# A nanobody against a multiphosphoryl transfer protein

This site asks a binder to cover exposed methionines and branched hydrophobic side chains while accommodating the arginines, glutamines and serines beside them. The target is a multiphosphoryl transfer protein from unclassified Chloroflexota, possibly a single domain of it, and the site is mostly helical.

Target sequence: MTSHDLVFRDRYGLHPRAAMRIQQTAGAFRSRVTIQSVTAGGAPVEARSMISLVSAGIRQGDTIRLAAEGEDEAAAVAALRALIEQGVCHP

Starting nanobody: EVQLVESGGGLVQAGGSLRLSCAASGSFGEIGYMGWYRQAPGKQRVVVASINSGGIPEYSNSVKGRFTISRDNAKNTVYLQMNSLKPEDTAVYYCWLLDFDYDEYWGQGTQVTVSS

A model of the two together, with the target as the first chain:
Amino acid sequence: MTSHDLVFRDRYGLHPRAAMRIQQTAGAFRSRVTIQSVTAGGAPVEARSMISLVSAGIRQGDTIRLAAEGEDEAAAVAALRALIEQGVCHP
Amino acid sequence: EVQLVESGGGLVQAGGSLRLSCAASGSFGEIGYMGWYRQAPGKQRVVVASINSGGIPEYSNSVKGRFTISRDNAKNTVYLQMNSLKPEDTAVYYCWLLDFDYDEYWGQGTQVTVSS
């Protein structure tokens, strides 16, 4: 398992358009990818689930934890980290 | 111009059922998701259900087992069958569409009121 903590960067939080970008990126990998709000303290949610992502309560400036487990876990975390560090839809 | 037109809202007693419909028209990309959000008075708009291009539904925990989302691909229409309605289901229900070009569209909303 590979994990990385970073600040979520989207002015409007994890809204549906941002969630779809994250879901599509995570879906390109074989590894199971989760996102967790460290700030809010909730459980990790599946990055491939639209409902779970938009329900996670993740906002601009929250610290989140990306985690992936599988054969391409490092590549999955790196791709999602790059997407989120740029601001997913609204930097 | 893209339009999402909701119908089927109304007033119903607790324990009752309603079926919402939403038809999408206009020039949008290939549909990735269609679904339903709701906004109760004084609260944030929250997701209720979604259905992807492959017909796979997802539901929020608050409606699982009571609501069923479905779609008619030929008509670009999504439906929400709402059973066992509770007063806490009272909200404006918004249809939404997210295409694979990452363009997001919202309906104007339909009021659902569940009386005790």

All structures and rankings here are computed predictions of binding, and none is measured. Residues are numbered sequentially along each chain rather than by an antibody scheme.

In the starting model, the binder's Tyr33 (CDR1) lies against target Met20 and Met50, while its Val47 (framework), Ser50 and Glu58 (both CDR2) meet target Ile51. CDR3 runs along the target helix from Pro16 to Gln24. Each step is compared with the parent sequence, the best design so far, and its swaps, always in the binder, are kept only if it ranks higher.

## CDR1 and CDR2 at the methionine patch

Step 1 combines Tyr33Lys with Ser50Thr and ranks far lower. The model cannot place this variant reliably. In the parent, Tyr33 covers both target methionines and Ser50 touches target Ile51. A charged lysine is plausibly a poor cover for methionines, although the two swaps cannot be separated.

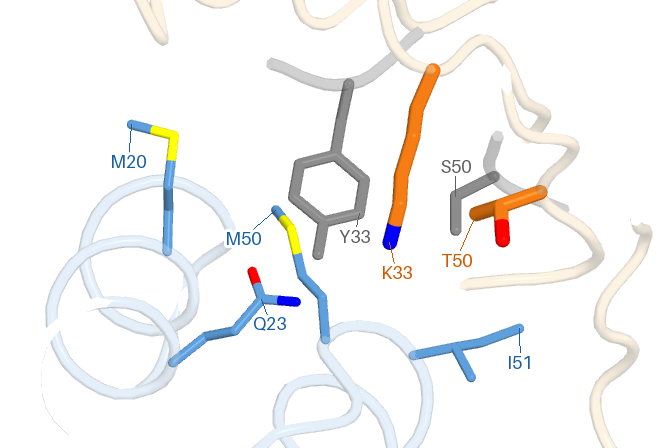
Tyr33Lys and Ser50Thr near target Met20, Gln23, Met50 and Ile51, with old side chains gray, new ones orange and target residues blue. In every panel, a dashed line is a polar contact in that particular model; the text follows the consensus of the predictions, so the two can differ.

Step 2, Tyr33Ser with Tyr102Phe, ranks lower and yields no dependable structure. Tyr102, in CDR3, rests against target Arg17, Met20 and Arg21 in the parent. Phenylalanine keeps that ring, whereas serine removes the one over the methionines, making position 33 the likelier cause.

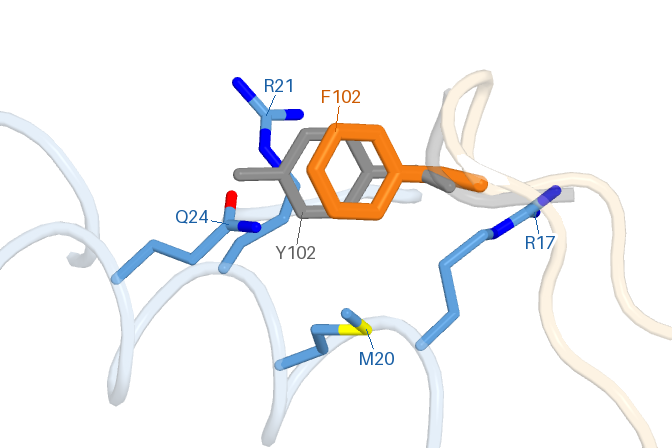
Tyr102Phe with target Arg17, Met20, Arg21 and Gln24.

Glu58Trp, in step 3, ranks far lower. The parent's glutamate lies against target Ser49 and Ile51 and hydrogen-bonds to Ser49 and the Met50 backbone. The variant's placement is uncertain, but a bulky indole cannot accept hydrogen bonds as a carboxylate does.

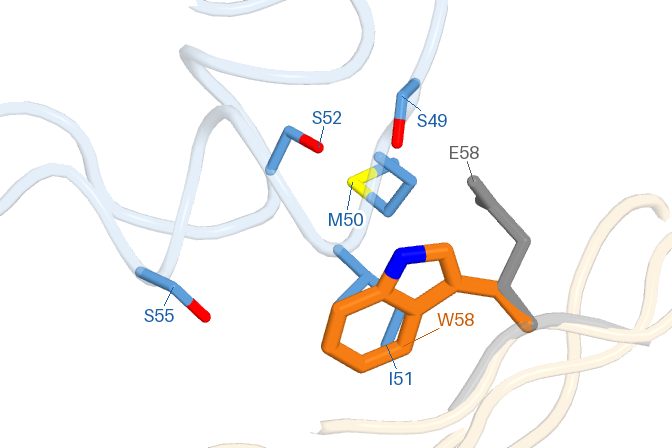
Glu58Trp laid onto the earlier design's pose, with target Ser49, Met50, Ile51, Ser52 and Ser55.

Step 4 makes Tyr33Phe, Glu58Asp and Phe100Arg, and the design ranks lower, with its binding mode unresolved. Position 33 keeps a ring, but aspartate may be too short for Glu58's hydrogen bonds. Arginine also brings positive charge to CDR3 where Phe100 meets target Met20 and Gln24, near the target's own arginines.

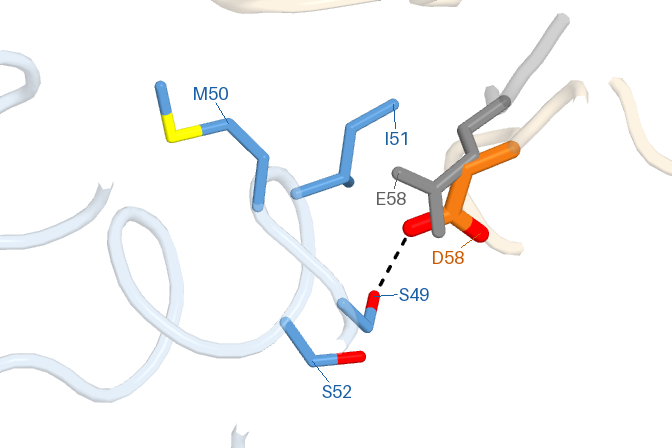
Glu58Asp beside target Ser49, Met50, Ile51 and Ser52.

With Ser50Asn, step 5 ranks higher and becomes the parent sequence. Asparagine touches target Ile51 just as serine does. The larger side chain may fill the space better, but the contacts do not explain the gain.

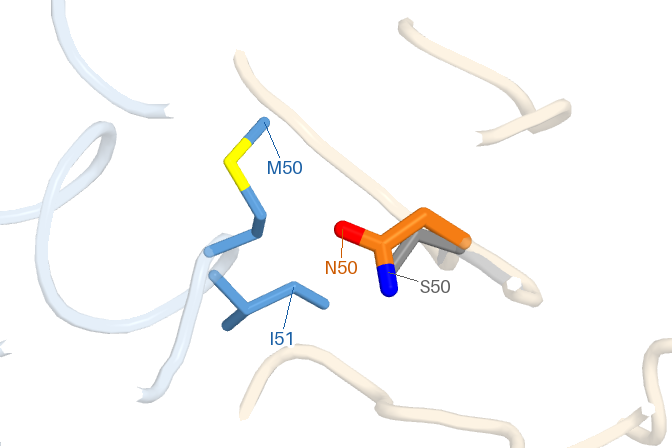
Ser50Asn beside target Met50 and Ile51.

Step 6 makes Tyr33Phe alone, ranks higher and is carried forward. The ring still covers target Met20 and Met50 and now also reaches Gln23. Losing the hydroxyl probably lets it settle better into this largely nonpolar spot.

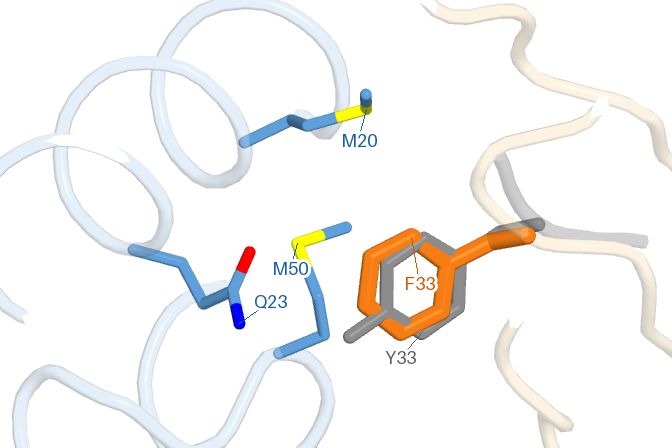
Tyr33Phe with target Met20, Gln23 and Met50.

## The base of CDR3 and the CDR2 strand

Asn50Ser and Trp96Asp together rank higher in step 7, and both are kept. Asn50 only grazes target Met50 and Ile51 in this parent, and the restored serine sits against Ile51. In CDR3, Trp96 contacts target Pro16 and Met50, whereas aspartate just brushes Pro16. Binder Tyr37 gains contact with Pro16 and Tyr102 with Gln24, while Glu104 leaves Arg17. Removing the large ring may let the surfaces resettle, but neither swap is isolated.

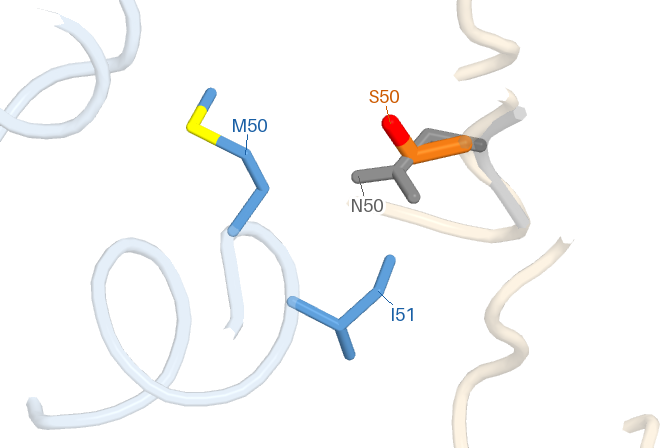
Asn50Ser next to target Met50 and Ile51.

Step 8, Tyr59Val in CDR2, ranks about level with the parent and is not kept. Tyrosine only skims target Ile51, and valine makes no lasting contact. Binder Tyr37 picks up target Val54 and Glu104 regains Arg17, with no net benefit. Position 59 appears peripheral.

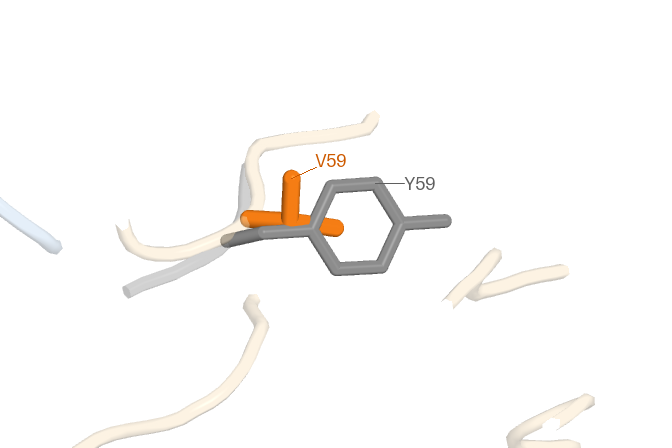
Tyr59Val, with no target residue close enough to be drawn.

Step 9 pairs Glu58Asp with Phe100Glu and ranks far lower. No trustworthy complex emerges. The shorter acid may again fall short of target Ser49 and the Met50 backbone, and a charge replaces the ring lying on target Met20 and Gln24. Either could be responsible.

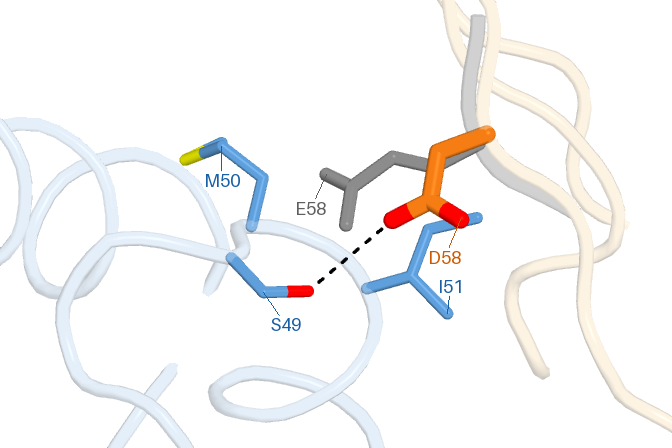
Glu58Asp near target Ser49, Met50 and Ile51.

The combination of Phe33Gln, Tyr102Asp and Glu104Leu in step 10 also ranks far lower, and the model fails to settle on an arrangement. Polar side chains replace the binder's ring on the methionines and its ring on target Met20, Arg21 and Gln24. Leucine meanwhile displaces the CDR3 glutamate beside target Pro16. Lost aromatic cover is a reasonable but unproven explanation.

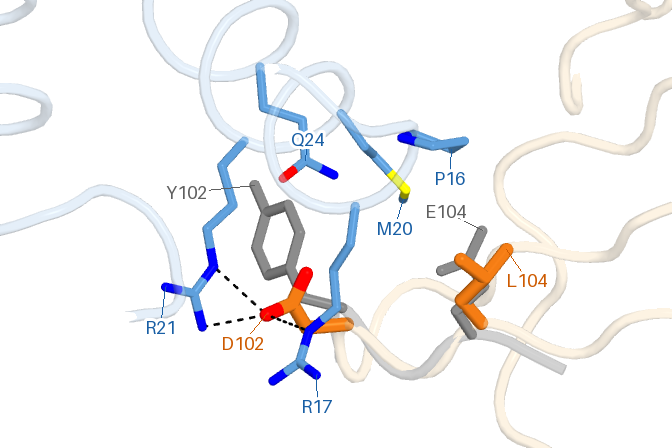
Tyr102Asp and Glu104Leu with target Pro16, Arg17, Met20, Arg21 and Gln24.

In step 11, Glu58Val ranks far lower. Its position on the target is uncertain. Valine could in principle suit target Ile51, but its side chain cannot hydrogen-bond to Ser49 or the Met50 backbone. Together with the tryptophan and aspartate variants, this suggests that both reach and a hydrogen-bond acceptor matter here.

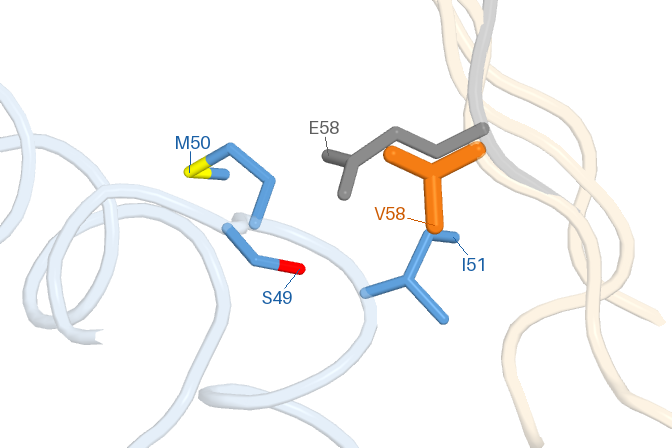
Glu58Val laid onto the earlier design's pose, with target Ser49, Met50 and Ile51.

## The CDR3 loop and position 50

Asp99Tyr ranks far lower in step 12. Both side chains make only glancing contact with target Met20, but in the variant binder Phe100 loses Met20 and Tyr102 loses Gln24. The effect therefore seems indirect, perhaps through a change in the shape of CDR3.

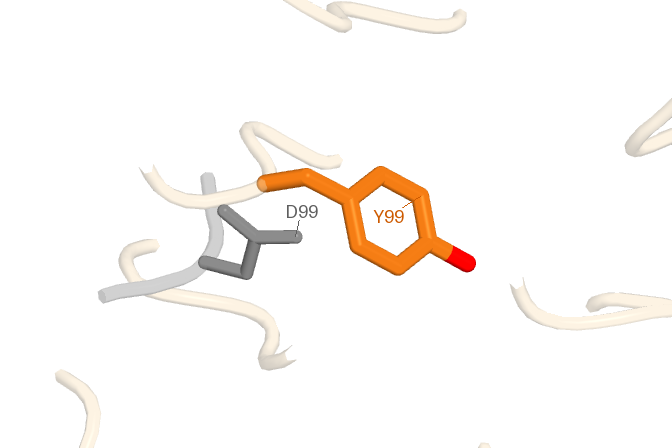
Asp99Tyr, with no target residue near enough to be drawn.

Step 13 makes Glu104Val and likewise ranks far lower. The side chain trades target Pro16 for Arg17, and binder Leu98 loses its own contact with Arg17. In this parent the valine may disturb how the loop meets the arginine, though these small changes hardly explain so large a drop.

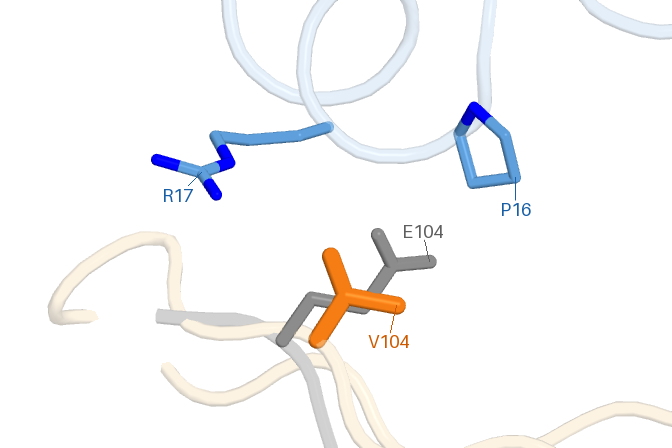
Glu104Val beside target Pro16 and Arg17.

Step 14 combines Ser50Tyr, Asp99Met and Glu104Val, ranks higher and supplies the new parent sequence. Where serine touches target Ile51, tyrosine spans target Met50 and Val54, and binder Glu58 adds a hydrogen bond to the Ile51 backbone. Met99 only brushes target Arg17 and Met20, and Val104 loses lasting contact with the target.

CDR3 also rearranges. Tyr102 gives up target Met20, Arg21 and Gln24, while the Phe100 backbone hydrogen-bonds to Arg17 and Asp103 forms a salt bridge with it. This step cannot apportion credit, but it shows that a swap unfavorable alone, Glu104Val, can be accommodated in another context.

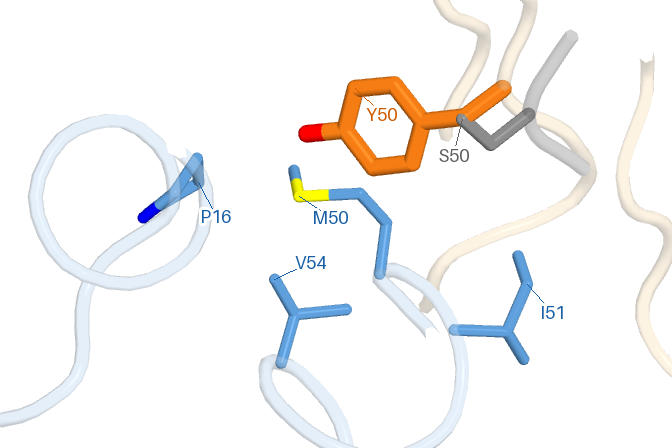
Ser50Tyr with target Pro16, Met50, Ile51 and Val54.

Phe100Asn leaves the ranking essentially unchanged in step 15 and is not adopted. The ring's contacts with target Met20, Arg21 and Gln24 disappear, but the backbone hydrogen bond to Arg17 survives. In this parent, the main chain at position 100 may matter more than the side chain.

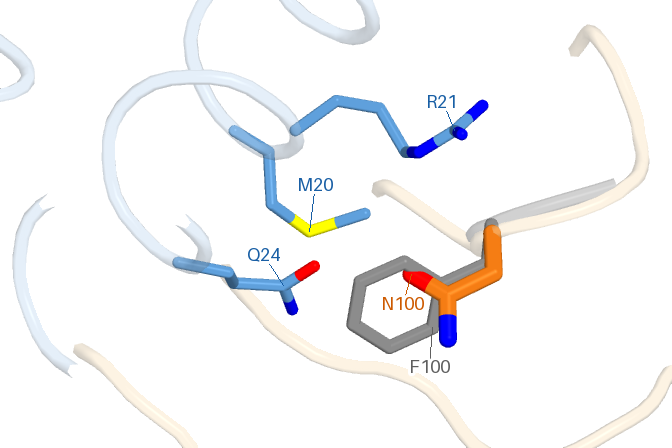
Phe100Asn near target Met20, Arg21 and Gln24.

## The methionine patch and the Arg17 flank

Step 16, with Phe33His, Tyr50Leu and Asp101Gly, ranks far lower and has no reliable predicted structure. Histidine is a more polar cover for the target methionines, and leucine is shorter than the tyrosine that spans Met50 and Val54. Asp101 only grazes target Arg17, but glycine could loosen CDR3. The individual contributions are unknown.

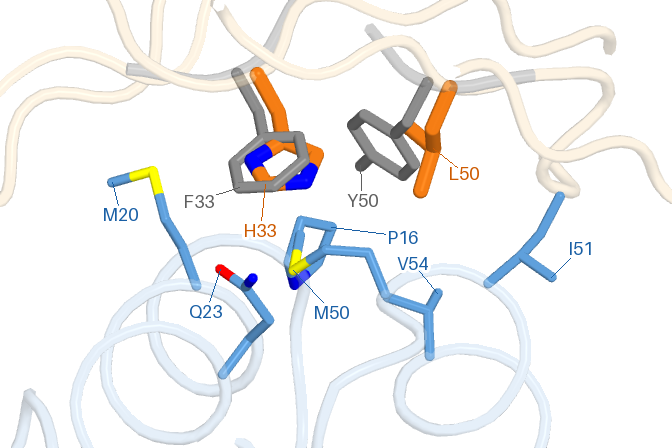
Tyr50Leu and Phe33His with target Pro16, Met20, Gln23, Met50, Ile51 and Val54.

Tyr59Phe, Leu98Asp and Phe100Ser make up step 17, which ranks far lower. Leu98, in CDR3, nestles against target Pro16, Arg17 and Met20, whereas aspartate keeps only Arg17, forming a salt bridge. Ser100 loses steady contact, and position 59 still skims target Ile51. The binder shifts, so that its Phe33 leaves Gln23 for Pro16 and Arg17, its Val47 trades Ile51 for Ser55, and its Glu58 no longer rests on Ser49. Because positions 59 and 100 tolerate other swaps, Leu98Asp is the leading suspect.

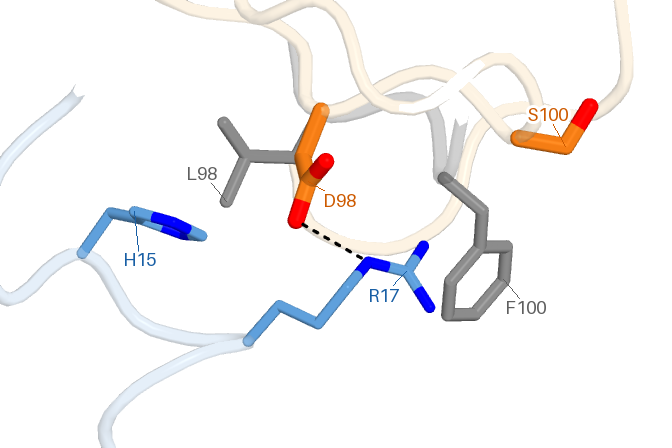
Leu98Asp and Phe100Ser with target His15 and Arg17, the old binder laid onto the new pose.

The reversion Tyr50Ser ranks far lower in step 18. Serine just brushes target Met50 and Ile51 and does not reach Val54, and binder Glu58 loses its bond to the Ile51 backbone. This isolates the tyrosine as important in the current parent, probably because it covers the hydrophobic surface and steadies CDR2.

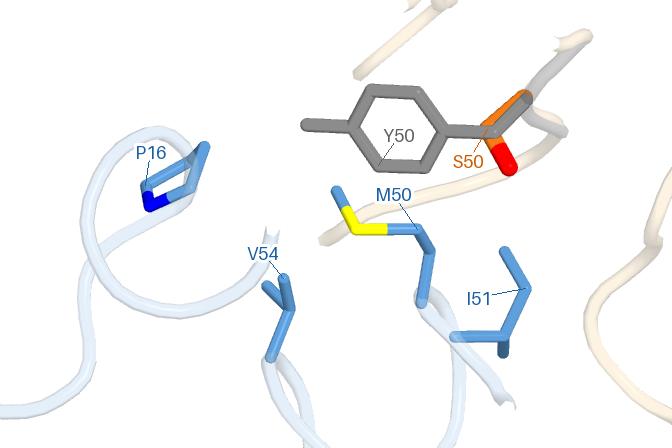
Tyr50Ser with target Pro16, Met50, Ile51 and Val54.

Step 19 joins Leu98Glu to Tyr102Lys and ranks far lower. Glutamate gives up target Met20 but hydrogen-bonds to His15 and the Arg17 backbone and forms a salt bridge with Arg17. Position 102, previously at the fringe of Arg17, makes backbone hydrogen bonds with target Arg17 and His90. The binder again shifts, and its Glu58 loses its packing against Ser49 and its bond to the Met50 backbone. As in step 17, new polar contacts seem to come at the cost of the established fit.

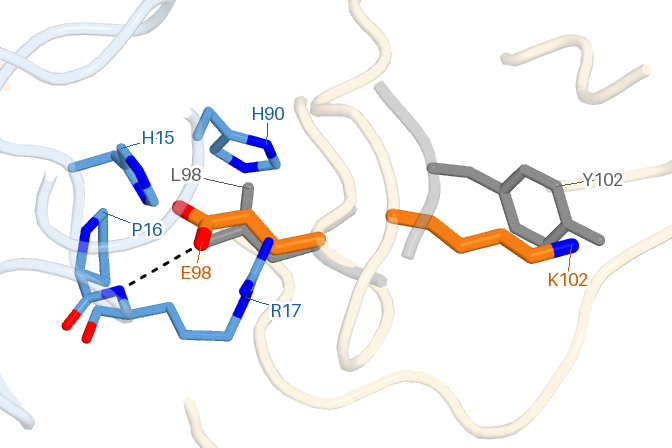
Leu98Glu and Tyr102Lys with target His15, Pro16, Arg17 and His90, the old binder laid onto the new pose.

## The resulting interface

The best design is that of step 14, which carries Tyr33Phe, Ser50Tyr, Trp96Asp, Asp99Met and Glu104Val. It ranks far higher than the start, and its interface is predicted with confidence.

Final nanobody: EVQLVESGGGLVQAGGSLRLSCAASGSFGEIGFMGWYRQAPGKQRVVVAYINSGGIPEYSNSVKGRFTISRDNAKNTVYLQMNSLKPEDTAVYYCDLLMFDYDVYWGQGTQVTVSS

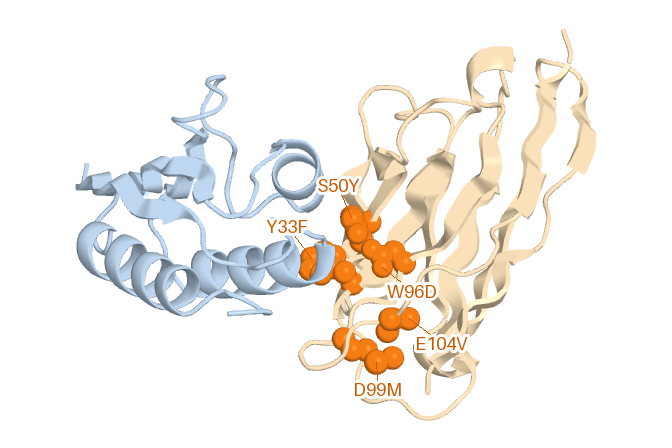
The whole final complex, with the target pale blue, the binder pale orange and side chains that differ from the start as orange spheres.

The predictions favor nonpolar cover over the target's hydrophobic center. The binder's Phe33 lies on Met20, Gln23 and Met50, its Tyr50 spans Met50 and Val54, and its Val47 meets Ile51 and Val54. Its Leu98 fits against Pro16, Arg17 and Met20.

Polar groups are favored at the margins. Binder position 58 appears to need glutamate's length and carboxylate to reach the backbone of target Met50 and Ile51. On the other flank, target Arg17 is held by the backbone of binder residue 100 and by Asp103, which also hydrogen-bonds to target His90. Positions 59 and 100 allow some variation in side chain.

The predictions argue against replacing Glu58 or shrinking Tyr50 to serine. Polar replacements for Phe33 and acids in place of Leu98 also look unfavorable, even when the acid gains a salt bridge, although both appear only alongside other swaps. Positions 99 and 104 make little direct contact yet can change the ranking sharply, so swaps there are best judged together with the rest of the binder.